Side-chain edits in a minibinder against a DUF4123 domain-containing protein

The target is a DUF4123 domain-containing protein, and the sequence used here may represent a single domain of it. Its binding site combines loops, a stretch of strand and one face of a helix.

Target sequence: MSQAYLLLDGALIDNLPSRLFELAGSTAFHALYQQTAYSTLVTVSPVLVPVVPNSPLAHTFTEEWRATAGIWLESEVDEAAVLQHLRSLIHARVEGDVRVFFRYYDPRITHLWLADLVPQQRDRLMGPIRLILLPESVHPGGLIRQENPEQPIAQYTDKPWLLLTPEQVDHLSAAKRQGLAQQLIEHCQQHFPQRLQGLEPAAQQQWTLACQRSAERHGYSAADQITRWANLHAALGDDFPNAADHAVYRQILDDKGASPAQRLDNLNTELHRQLLIDKDLSA

The starting design is a minibinder of 92 residues: SSLTVRISSRRIPRDRNGNRLLIVRIRTDEEVHILYVRVPASRLDEIIDRVERLAARYDDAFELAAEAVRLFYRENNVDILSLESISADDDD

Predicted complex (target, then binder):
């Protein structure tokens, strides 16, 4: 009665068609960008594929892709109707008729988009989709379930039917930032436990988000770079790099001949040197 | 080669998060693909440089556009706002 599907991010999964052939053989799959204004970008399209529970494809999704690169869906209507509704959502409209890509198949965005909606709004957006499975770490409870299954099926048009406020777009685009904040808390609990000592959970989160914004202002966007930047704040204090005794760090940051990555390497080398000196002097 | 890439940026009105609008135009004799991308201002020069290096490696506009999309989707806090494809005659 119910059919399971994966909606997989072809921009994040290298060689996705080849992977699907290896894992599911002759099972047909559908690029959502096909038959749309984005058909020239089919190689980076989200891809809809039927999935058999407990199959090699299902196993691979659970082990490799479910955290960032796709979502598990279940529906009771035919595949063509599912495809049309999902295709209709690949873009959205913001105030002033601006079109934006909508990556609702990133599980972090799925959660932020649907979790706090009242049932009537959520069910309408889900259309023919009865059930979405998400990782417990992304969505408490692990699933989003439609209450009223009798919802219209939308059709793709070049003018998006979905309207998002600018605040919603900004909120949804922060999904990676929120996930990284949790990783930074765990990292700092392990490596700088005294930095978080005595902070309420909300204050810990605010500190990690401030670290991320500080890193971004200095050109660091990769998770490992942001983590290394957060180490500087954890070790040197929240006024890094502005304290009087941070002059050597400011000289490193002012070196326009070095790339941002080289500056980060140099900052960490100097931090390591300072921590060794401080350890020796206090021993 | 008939493939050209033009990159520009501008302020986003009322943006409180320090972002810029990056505009990447990938032009052939027949079509222009235009990517509108929100980028933190502090990362703008690096991202432009990466797109320019990417552009130097490709002769095919569709391959370049797909690889640019892939580059942007893999970055924290970089968001593709929209993509347009218009006739080259209309882009004058």
């Amino acid at each position: 009665m119910s059919q399971a599907y994966l909606l997989l991010d072809g921009a994040l999964i290298d060689n996705l068609p080849s992977r699907l052939f290896e894992l599911a053989g002759s099972t047909a799959f559908h690029a959502l960008y096909q038959q749309t204004a984005y058909s020239t970008l089919v190689t980076v399209s989200p891809v809809l594929v039927p999935v058999v529970p407990n199959s090699p494809l299902a196993h691979t999704f659970t082990e490799e892709w479910r955290a960032t690169a796709g979502i598990w869906l279940e529906s009771e209507v035919d595949e063509a109707a599912v495809l049309q509704h999902l295709r209709s959502l690949i873009h959205a409209r913001v105030e002033g008729d601006v079109r934006v890509f909508f990556r609702y198949y990133d599980p972090r965005i799925t959660h932020l988009w649907l979790a706090d909606l009242v049932p009537q709004q959520r069910d309408r957006l889900m259309g023919p989709i009865r059930l979405i499975l998400l990782p417990e770490s992304v969505h408490p409870g692990g699933l989003i379930r439609q209450e009223n299954p009798e919802q219209p099926i939308a059709q793709y048009t070049d003018k998006p039917w979905l309207l998002l406020t600018p605040e919603q777009v900004d909120h949804l685009s922060a999904a990676k930032r929120q996930g990284l904040a949790q990783q930074l808390i765990e990292h700092c609990q392990q490596h700088f436990p005294q930095r978080l000592q005595g902070l309420e959970p909300a204050a810990q989160q605010q500190w990690t988000l401030a670290c991320q914004r500080s890193a971004e202002r200095h050109g660091y966007s990769a998770a490992d770079q942001i983590t290394r930047w957060a180490n500087l704040h954890a070790a040197l204090g929240d006024d890094f790099p502005n304290a009087a005794d941070h002059a050597v760090y400011r000289q490193i940051l002012d070196d326009k001949g070095a790339s941002p990555a080289q500056r980060l390497d140099n900052l960490n080398t100097e931090l390591h040197r300072q921590l060794l000196i401080d350890k020796d002097l206090s021993a | 080669s008939s493939l050209t890439v033009r990159i520009s940026s501008r302020r986003i009105p009322r943006d409180r998060n320090g972002n810029r609008l990056l505009i990447v135009r990938i032009r052939t004799d027949e079509e222009v693909h235009i990517l509108y991308v929100r980028v933190p201002a502090s990362r703008l020069d690096e991202i432009i440089d990466r797109v320019e290096r990417l552009a130097a490696r490709y002769d095919d506009a569709f391959e370049l556009a797909a690889e640019a999309v892939r580059l942007f989707y893999r970055e924290n806090n970089v968001d593709i706002l929209s993509l347009e494809s218009i006739s080259a005659d209309d882009d004058d």

On the target, the loop from G10 to D14 offers backbone groups for hydrogen bonding and a negative charge. Target residues Y38, L41 and V44 provide a largely nonpolar surface, as do V98, V100 and F101 on the strand, while S173 and K176 present polar groups from the helix. All structures and binding effects described here are computed predictions, and none is an experimental measurement.

The starting binder meets this site mainly through its second helix, which carries V69, R70, Y73 and R74, and its fourth strand, which carries I80, L81 and L83. Each step edits the working design, meaning the best variant so far, and is compared with it. Target residues are always identified as such, and all others belong to the binder.

Step 1 makes the edit R70S in the second helix, and the modelled interaction gets weaker. The arginine donates hydrogen bonds to the backbone of target G10 and A11 and rests against target V44. The variant cannot be placed reliably on the target, but serine is probably too short to reach these partners. R70 stays.

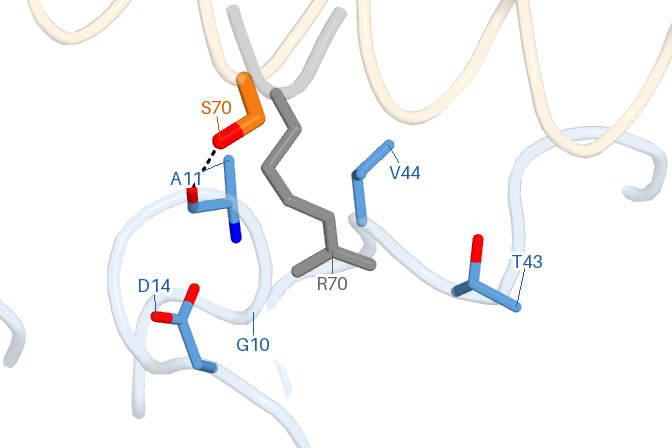
R70S near target G10, A11, D14, T43 and V44, with the old side chain in gray, the new one in orange and target residues in blue. In every panel, a dashed line is a polar contact in that particular model; the discussion ignores those that don't recur across predictions.

Step 2 combines F62A in the second helix with N76L in the following loop, giving a better predicted binder. F62 lies against target T40, which alanine only grazes. N76 brushes several residues, including target K176 and S221, whereas leucine sits lightly by target A222. Elsewhere, D79 gains a salt bridge to target K176, R43 meets target A222 and L81 meets target V100. The backbones of Y73 and E75 release target K176, and Y73 leaves target A11. The benefit may come from this resettling of the interface, though it cannot be assigned to either edit alone. Both enter the working design.

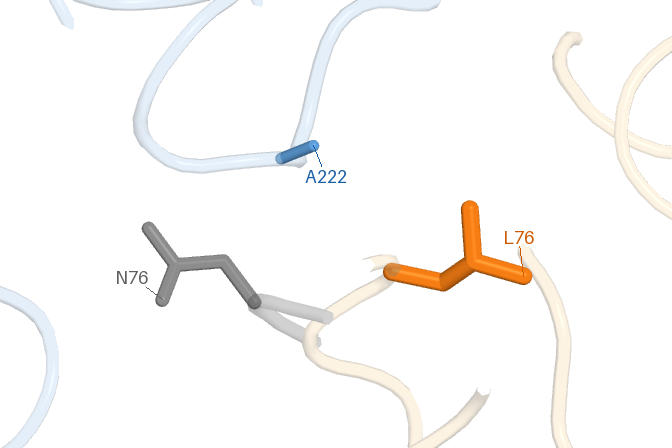
N76L beside target A222, with the old binder superimposed on the new pose.

Step 3 introduces Y73S in the second helix, which is predicted to destabilize the complex greatly. The tyrosine lies against target R103, and an aromatic ring is a good partner for arginine's flat, charged end. With no dependable model of the variant complex, the inference is that this version of the binder relies on packing that serine cannot supply. The edit is dropped.

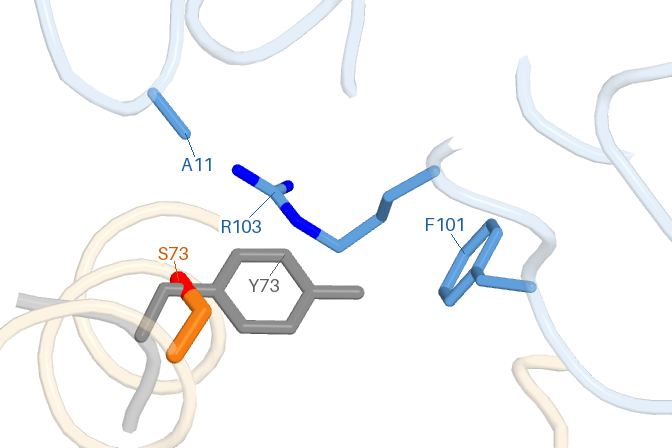
Y73S with target A11, F101 and R103.

Step 4 tests R70Y, and the variant is predicted to bind much more weakly. In the working design, R70 now hydrogen bonds to the backbone of target G10, A11 and T43, pairs with the charge of target D14 and touches target V44. Tyrosine is large, but it is neutral and rigid, with only a hydroxyl to donate. Its placement is uncertain, yet the result suggests that bulk cannot replace arginine's polar network. Arginine is retained.

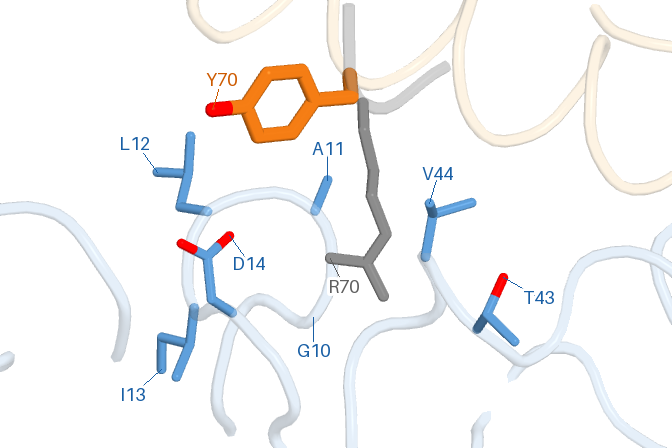
R70Y beside target G10 to D14, T43 and V44.

Step 5 pairs A66K in the second helix with E84Q in the fourth strand. The result is a far poorer predicted binder. A66 fits against target V44, while E84 has only a glancing contact with target R99. A long, charged lysine could crowd the nonpolar spot that a methyl group fills, but no reliable structure confirms this, and E84Q may contribute. Neither edit is kept.

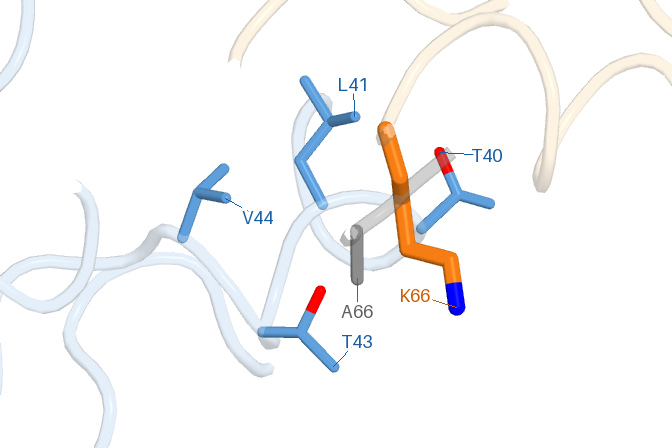
A66K with target T40, L41, T43 and V44.

With A62S and V69K, both in the second helix, step 6 makes the modelled interaction much weaker. A62 hardly reaches target T40, but V69 nestles against target L41 and V44. Burying a lysine there would strip water from its charge without supplying a partner. That is the likelier cause, although the edits are not separated and the variant's binding geometry is unresolved. Both are discarded.

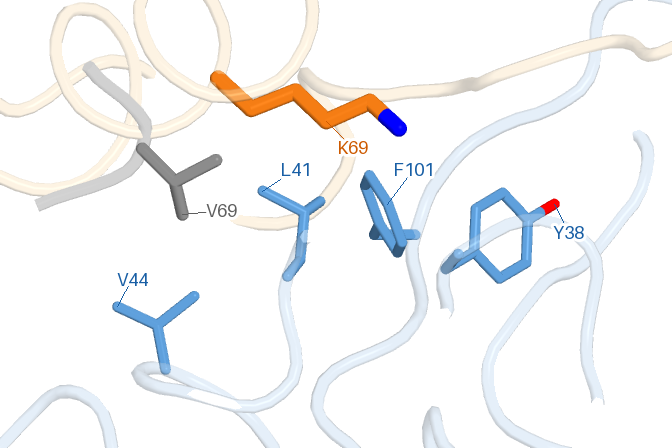
V69K with target Y38, L41, V44 and F101.

In step 7, Y73N yields a much poorer predicted binder. Asparagine is longer than serine and can form hydrogen bonds, but it offers little nonpolar surface in place of the ring against target R103. No trustworthy complex emerges, so lost packing is again only a plausible explanation in this background. The working design keeps Y73.

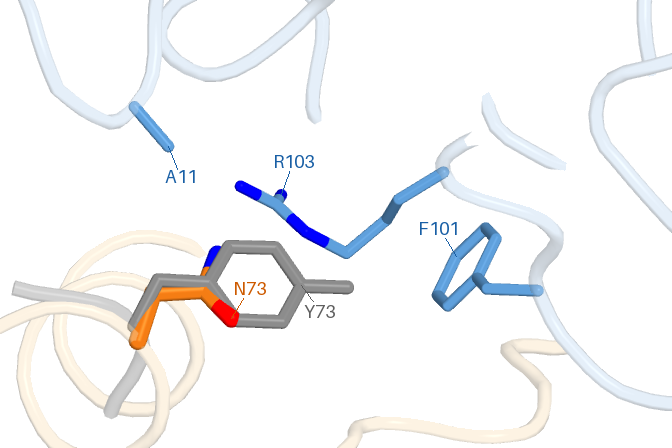
Y73N with target A11, F101 and R103.

Step 8 places R74L in the second helix and is predicted to destabilize the complex severely. R74 hydrogen bonds to the backbone of target A11, leans on target L12 and forms a salt bridge with target D14. Leucine could in principle preserve the nonpolar contact, but neither polar one. This probably explains the loss, although the variant cannot be positioned with confidence. R74 remains.

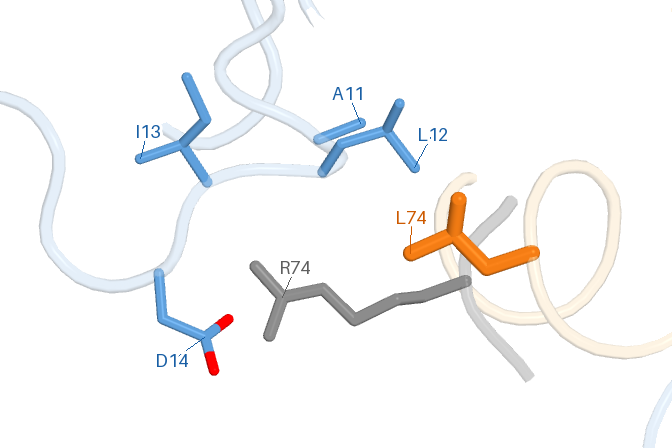
R74L beside target A11, L12, I13 and D14.

Step 9 changes neighbors in the fourth strand with I80Y and L81M, and the variant is predicted to bind far more tightly. Beforehand, I80 contacts target F101 and L81 contacts target V100. Afterwards, Y80 spreads over target V98 and V100, and the flexible M81 side chain takes up target F101. Position 81 keeps its backbone hydrogen bond with target F101, though the one with target V100 disappears, as does the salt bridge from D79 to target K176. Better coverage of the target's nonpolar strand appears to outweigh these losses. The edits share the credit and are carried forward together.

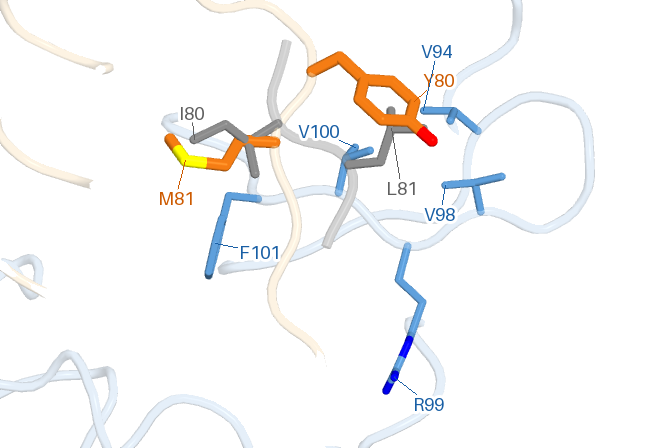
I80Y and L81M with target V94 and V98 to F101.

Step 10 makes the loop edits R16D and N77D, which leave predicted binding about the same. Position 16 has no lasting contact with the target in either form. N77 hydrogen bonds to target K176, whereas aspartate forms salt bridges with target K176 and R108 but also approaches the negative target D106. Attraction and repulsion may roughly cancel. The working design is unchanged.

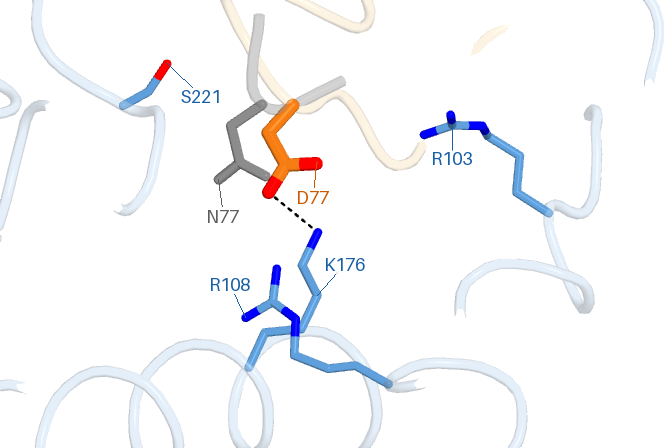
N77D with target R103, R108, K176 and S221.

Step 11 joins S42H in the first helix to N77G, and the modelled interaction hardly changes in strength. Histidine settles against target G219, which serine only skims, and S82 gains a hydrogen bond to the backbone of target R99. Glycine gives up the bond to target K176 and just reaches target A222. These changes may offset one another or may each matter little. Neither edit is adopted.

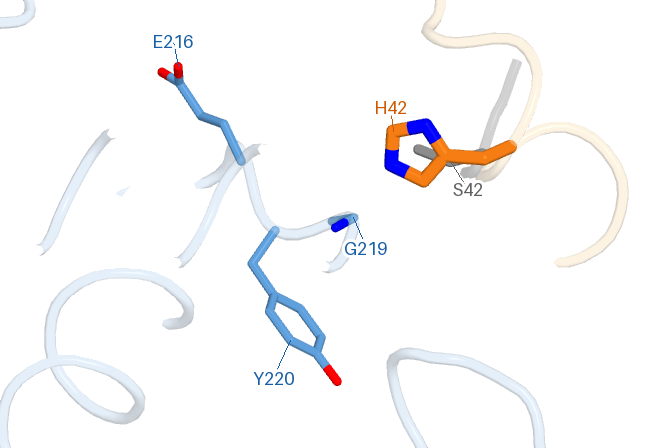
S42H near target E216, G219 and Y220, with the old binder superimposed on the new pose.

Step 12 combines R16D with Y73T and gives a comparable predicted binder. Position 16 again makes no steady contact. Y73, which at this stage touches target A11 and R103, gives way to a threonine against target A11 and L12, while R70 loses its bond to target T43. Threonine's methyl group may provide packing that serine and asparagine lack, or the remodelled strand may make the ring less necessary. The edits are set aside.

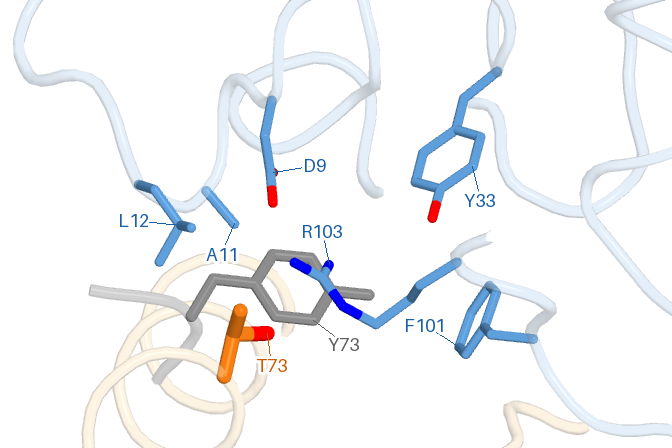
Y73T with target D9, A11, L12, Y33, F101 and R103.

In step 13, R70F and M81V together are predicted to weaken binding sharply. A phenylalanine side chain cannot donate the hydrogen bonds that R70 makes to target G10, A11 and T43, and valine has less reach than methionine toward target F101. The variant has no dependable bound structure. Loss of arginine would fit steps 1 and 4, but M81V may add to the cost, and both edits are rejected.

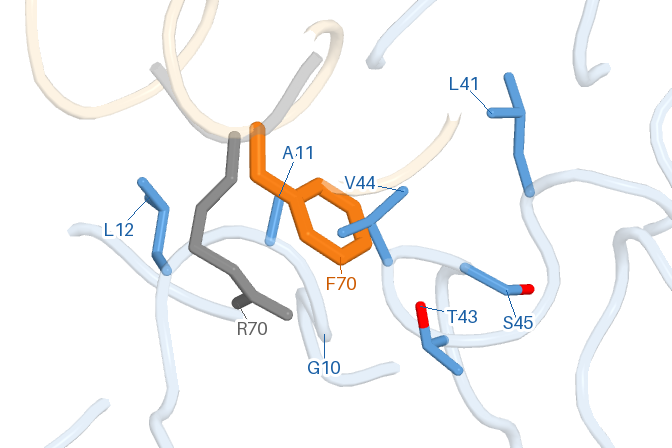
R70F near target G10, A11, L12, T43 and V44, with the variant superimposed on the earlier design's pose.

Step 14 brings in A62Y and M81I, producing a poorer predicted binder. Tyrosine makes fuller contact with target T40, and isoleucine preserves both the packing and the backbone bond with target F101. In addition, D79 pairs with target K176, Y80 reaches target V169 and S82 bonds to target R99. These contacts do not explain the decline. The working design retains A62 and M81.

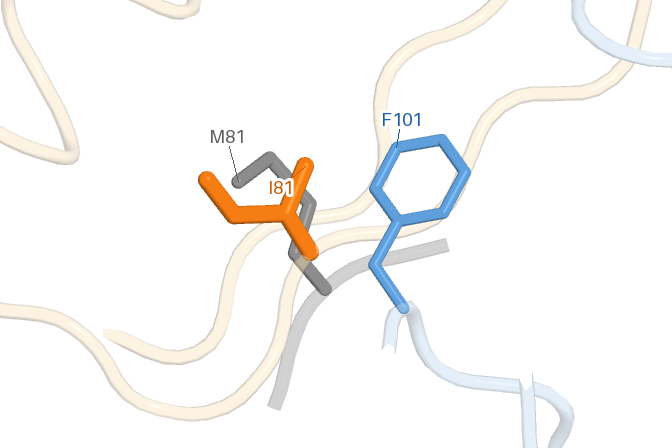
M81I beside target F101.

Step 15 applies Y73S and N77D, and the predicted stability of the complex is essentially unchanged. Serine replaces the ring's packing with a hydrogen bond to target R103, and aspartate forms a salt bridge with target K176. R70 loses its bonds to target A11 and T43. Y73S is very costly in step 3, so its effect evidently depends on context, with the newer strand residues, N77D or both possibly compensating here. The pair is not carried forward.

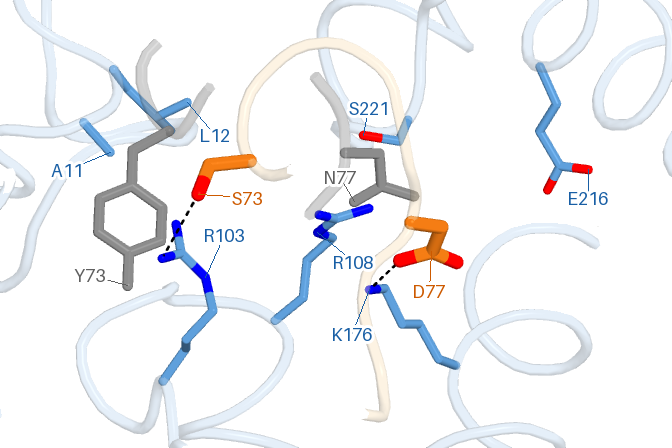
Y73S and N77D with target A11, L12, R103, R108 and K176.

Step 16 makes the edit L83F in the fourth strand, and the modelled interaction gets stronger. Leucine contacts target Y38, L41 and F101. Phenylalanine keeps these partners and extends to target T40, while its backbone gains a hydrogen bond to target R99. The larger ring probably fills this partly aromatic patch more completely. Because the edit is made alone, the gain belongs to it, and F83 joins the working design.

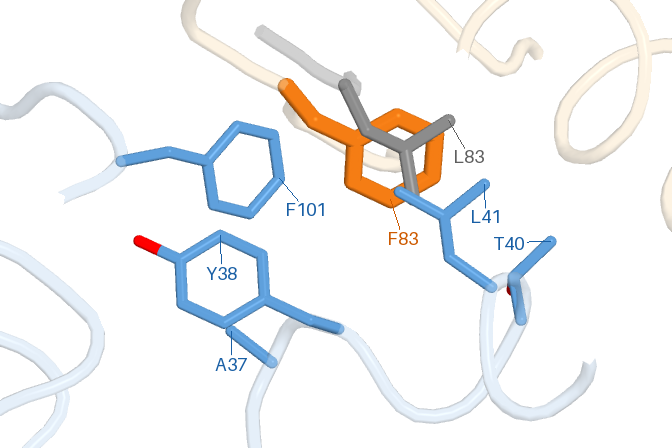
L83F with target A37, Y38, T40, L41 and F101.

Step 17 couples Y73T with the loop edit V78D, and the variant is predicted to bind about as tightly as the working design. Threonine touches target A11 and L12 as well as tyrosine's partner, target R103. V78 only grazes target K176, and aspartate finds no steady partner. R70 gains packing against target A11 but loses its bond to target T43. Threonine again seems an adequate substitute with no clear advantage, and neither edit is taken up.

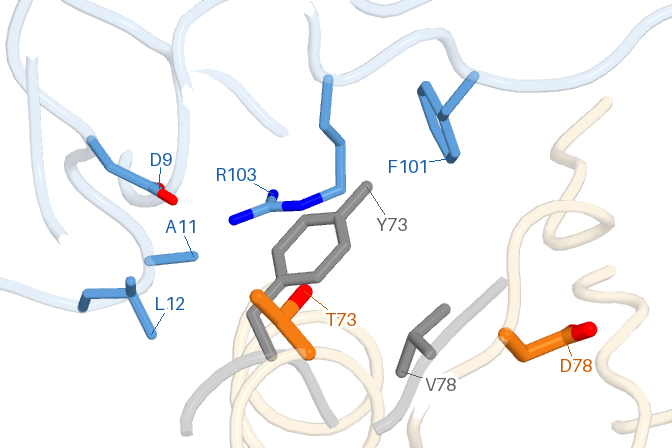
The Y73T and V78D variant with target D9, A11, L12, F101 and R103.

The best design overall is that of step 16, carrying F62A, N76L, I80Y, L81M and L83F. It is a far better predicted binder than the start, and its interface is modelled with confidence.

Final sequence: SSLTVRISSRRIPRDRNGNRLLIVRIRTDEEVHILYVRVPASRLDEIIDRVERLAARYDDAAELAAEAVRLFYRELNVDYMSFESISADDDD

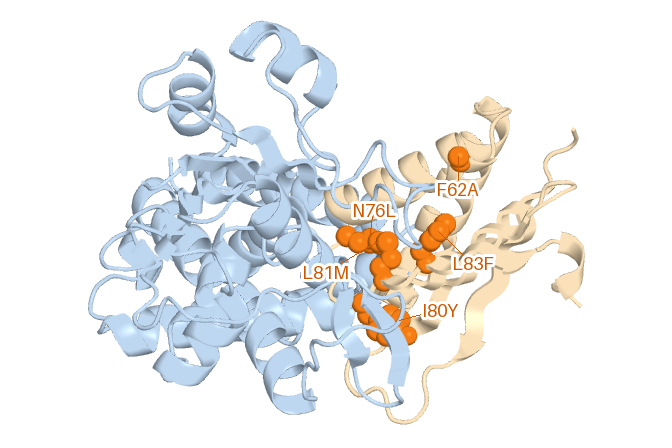
The whole final complex, with the target in pale blue, the binder in pale orange and side chains that differ from the start as orange spheres.

Against this target, the predictions favor arginines at binder positions 70 and 74, where long, positive side chains can bond to the backbone around target A11 and pair with target D14. Beside them, they favor a small A66 and a nonpolar V69 against target L41 and V44. On the fourth strand, the preferred combination is Y80 over target V98 and V100, M81 paired with target F101, and an aromatic F83 among target Y38, L41 and F101.

A62 and L76 are favored as a pair, while positions 16, 42, 77 and 78 appear tolerant in the combinations tried. Tyrosine is the safest choice at 73, since smaller residues match it only in later variants with accompanying edits. The predictions argue against replacing either arginine and, less directly because the edits come in pairs, against lysine at 66 or 69 and a β-branched residue at 81.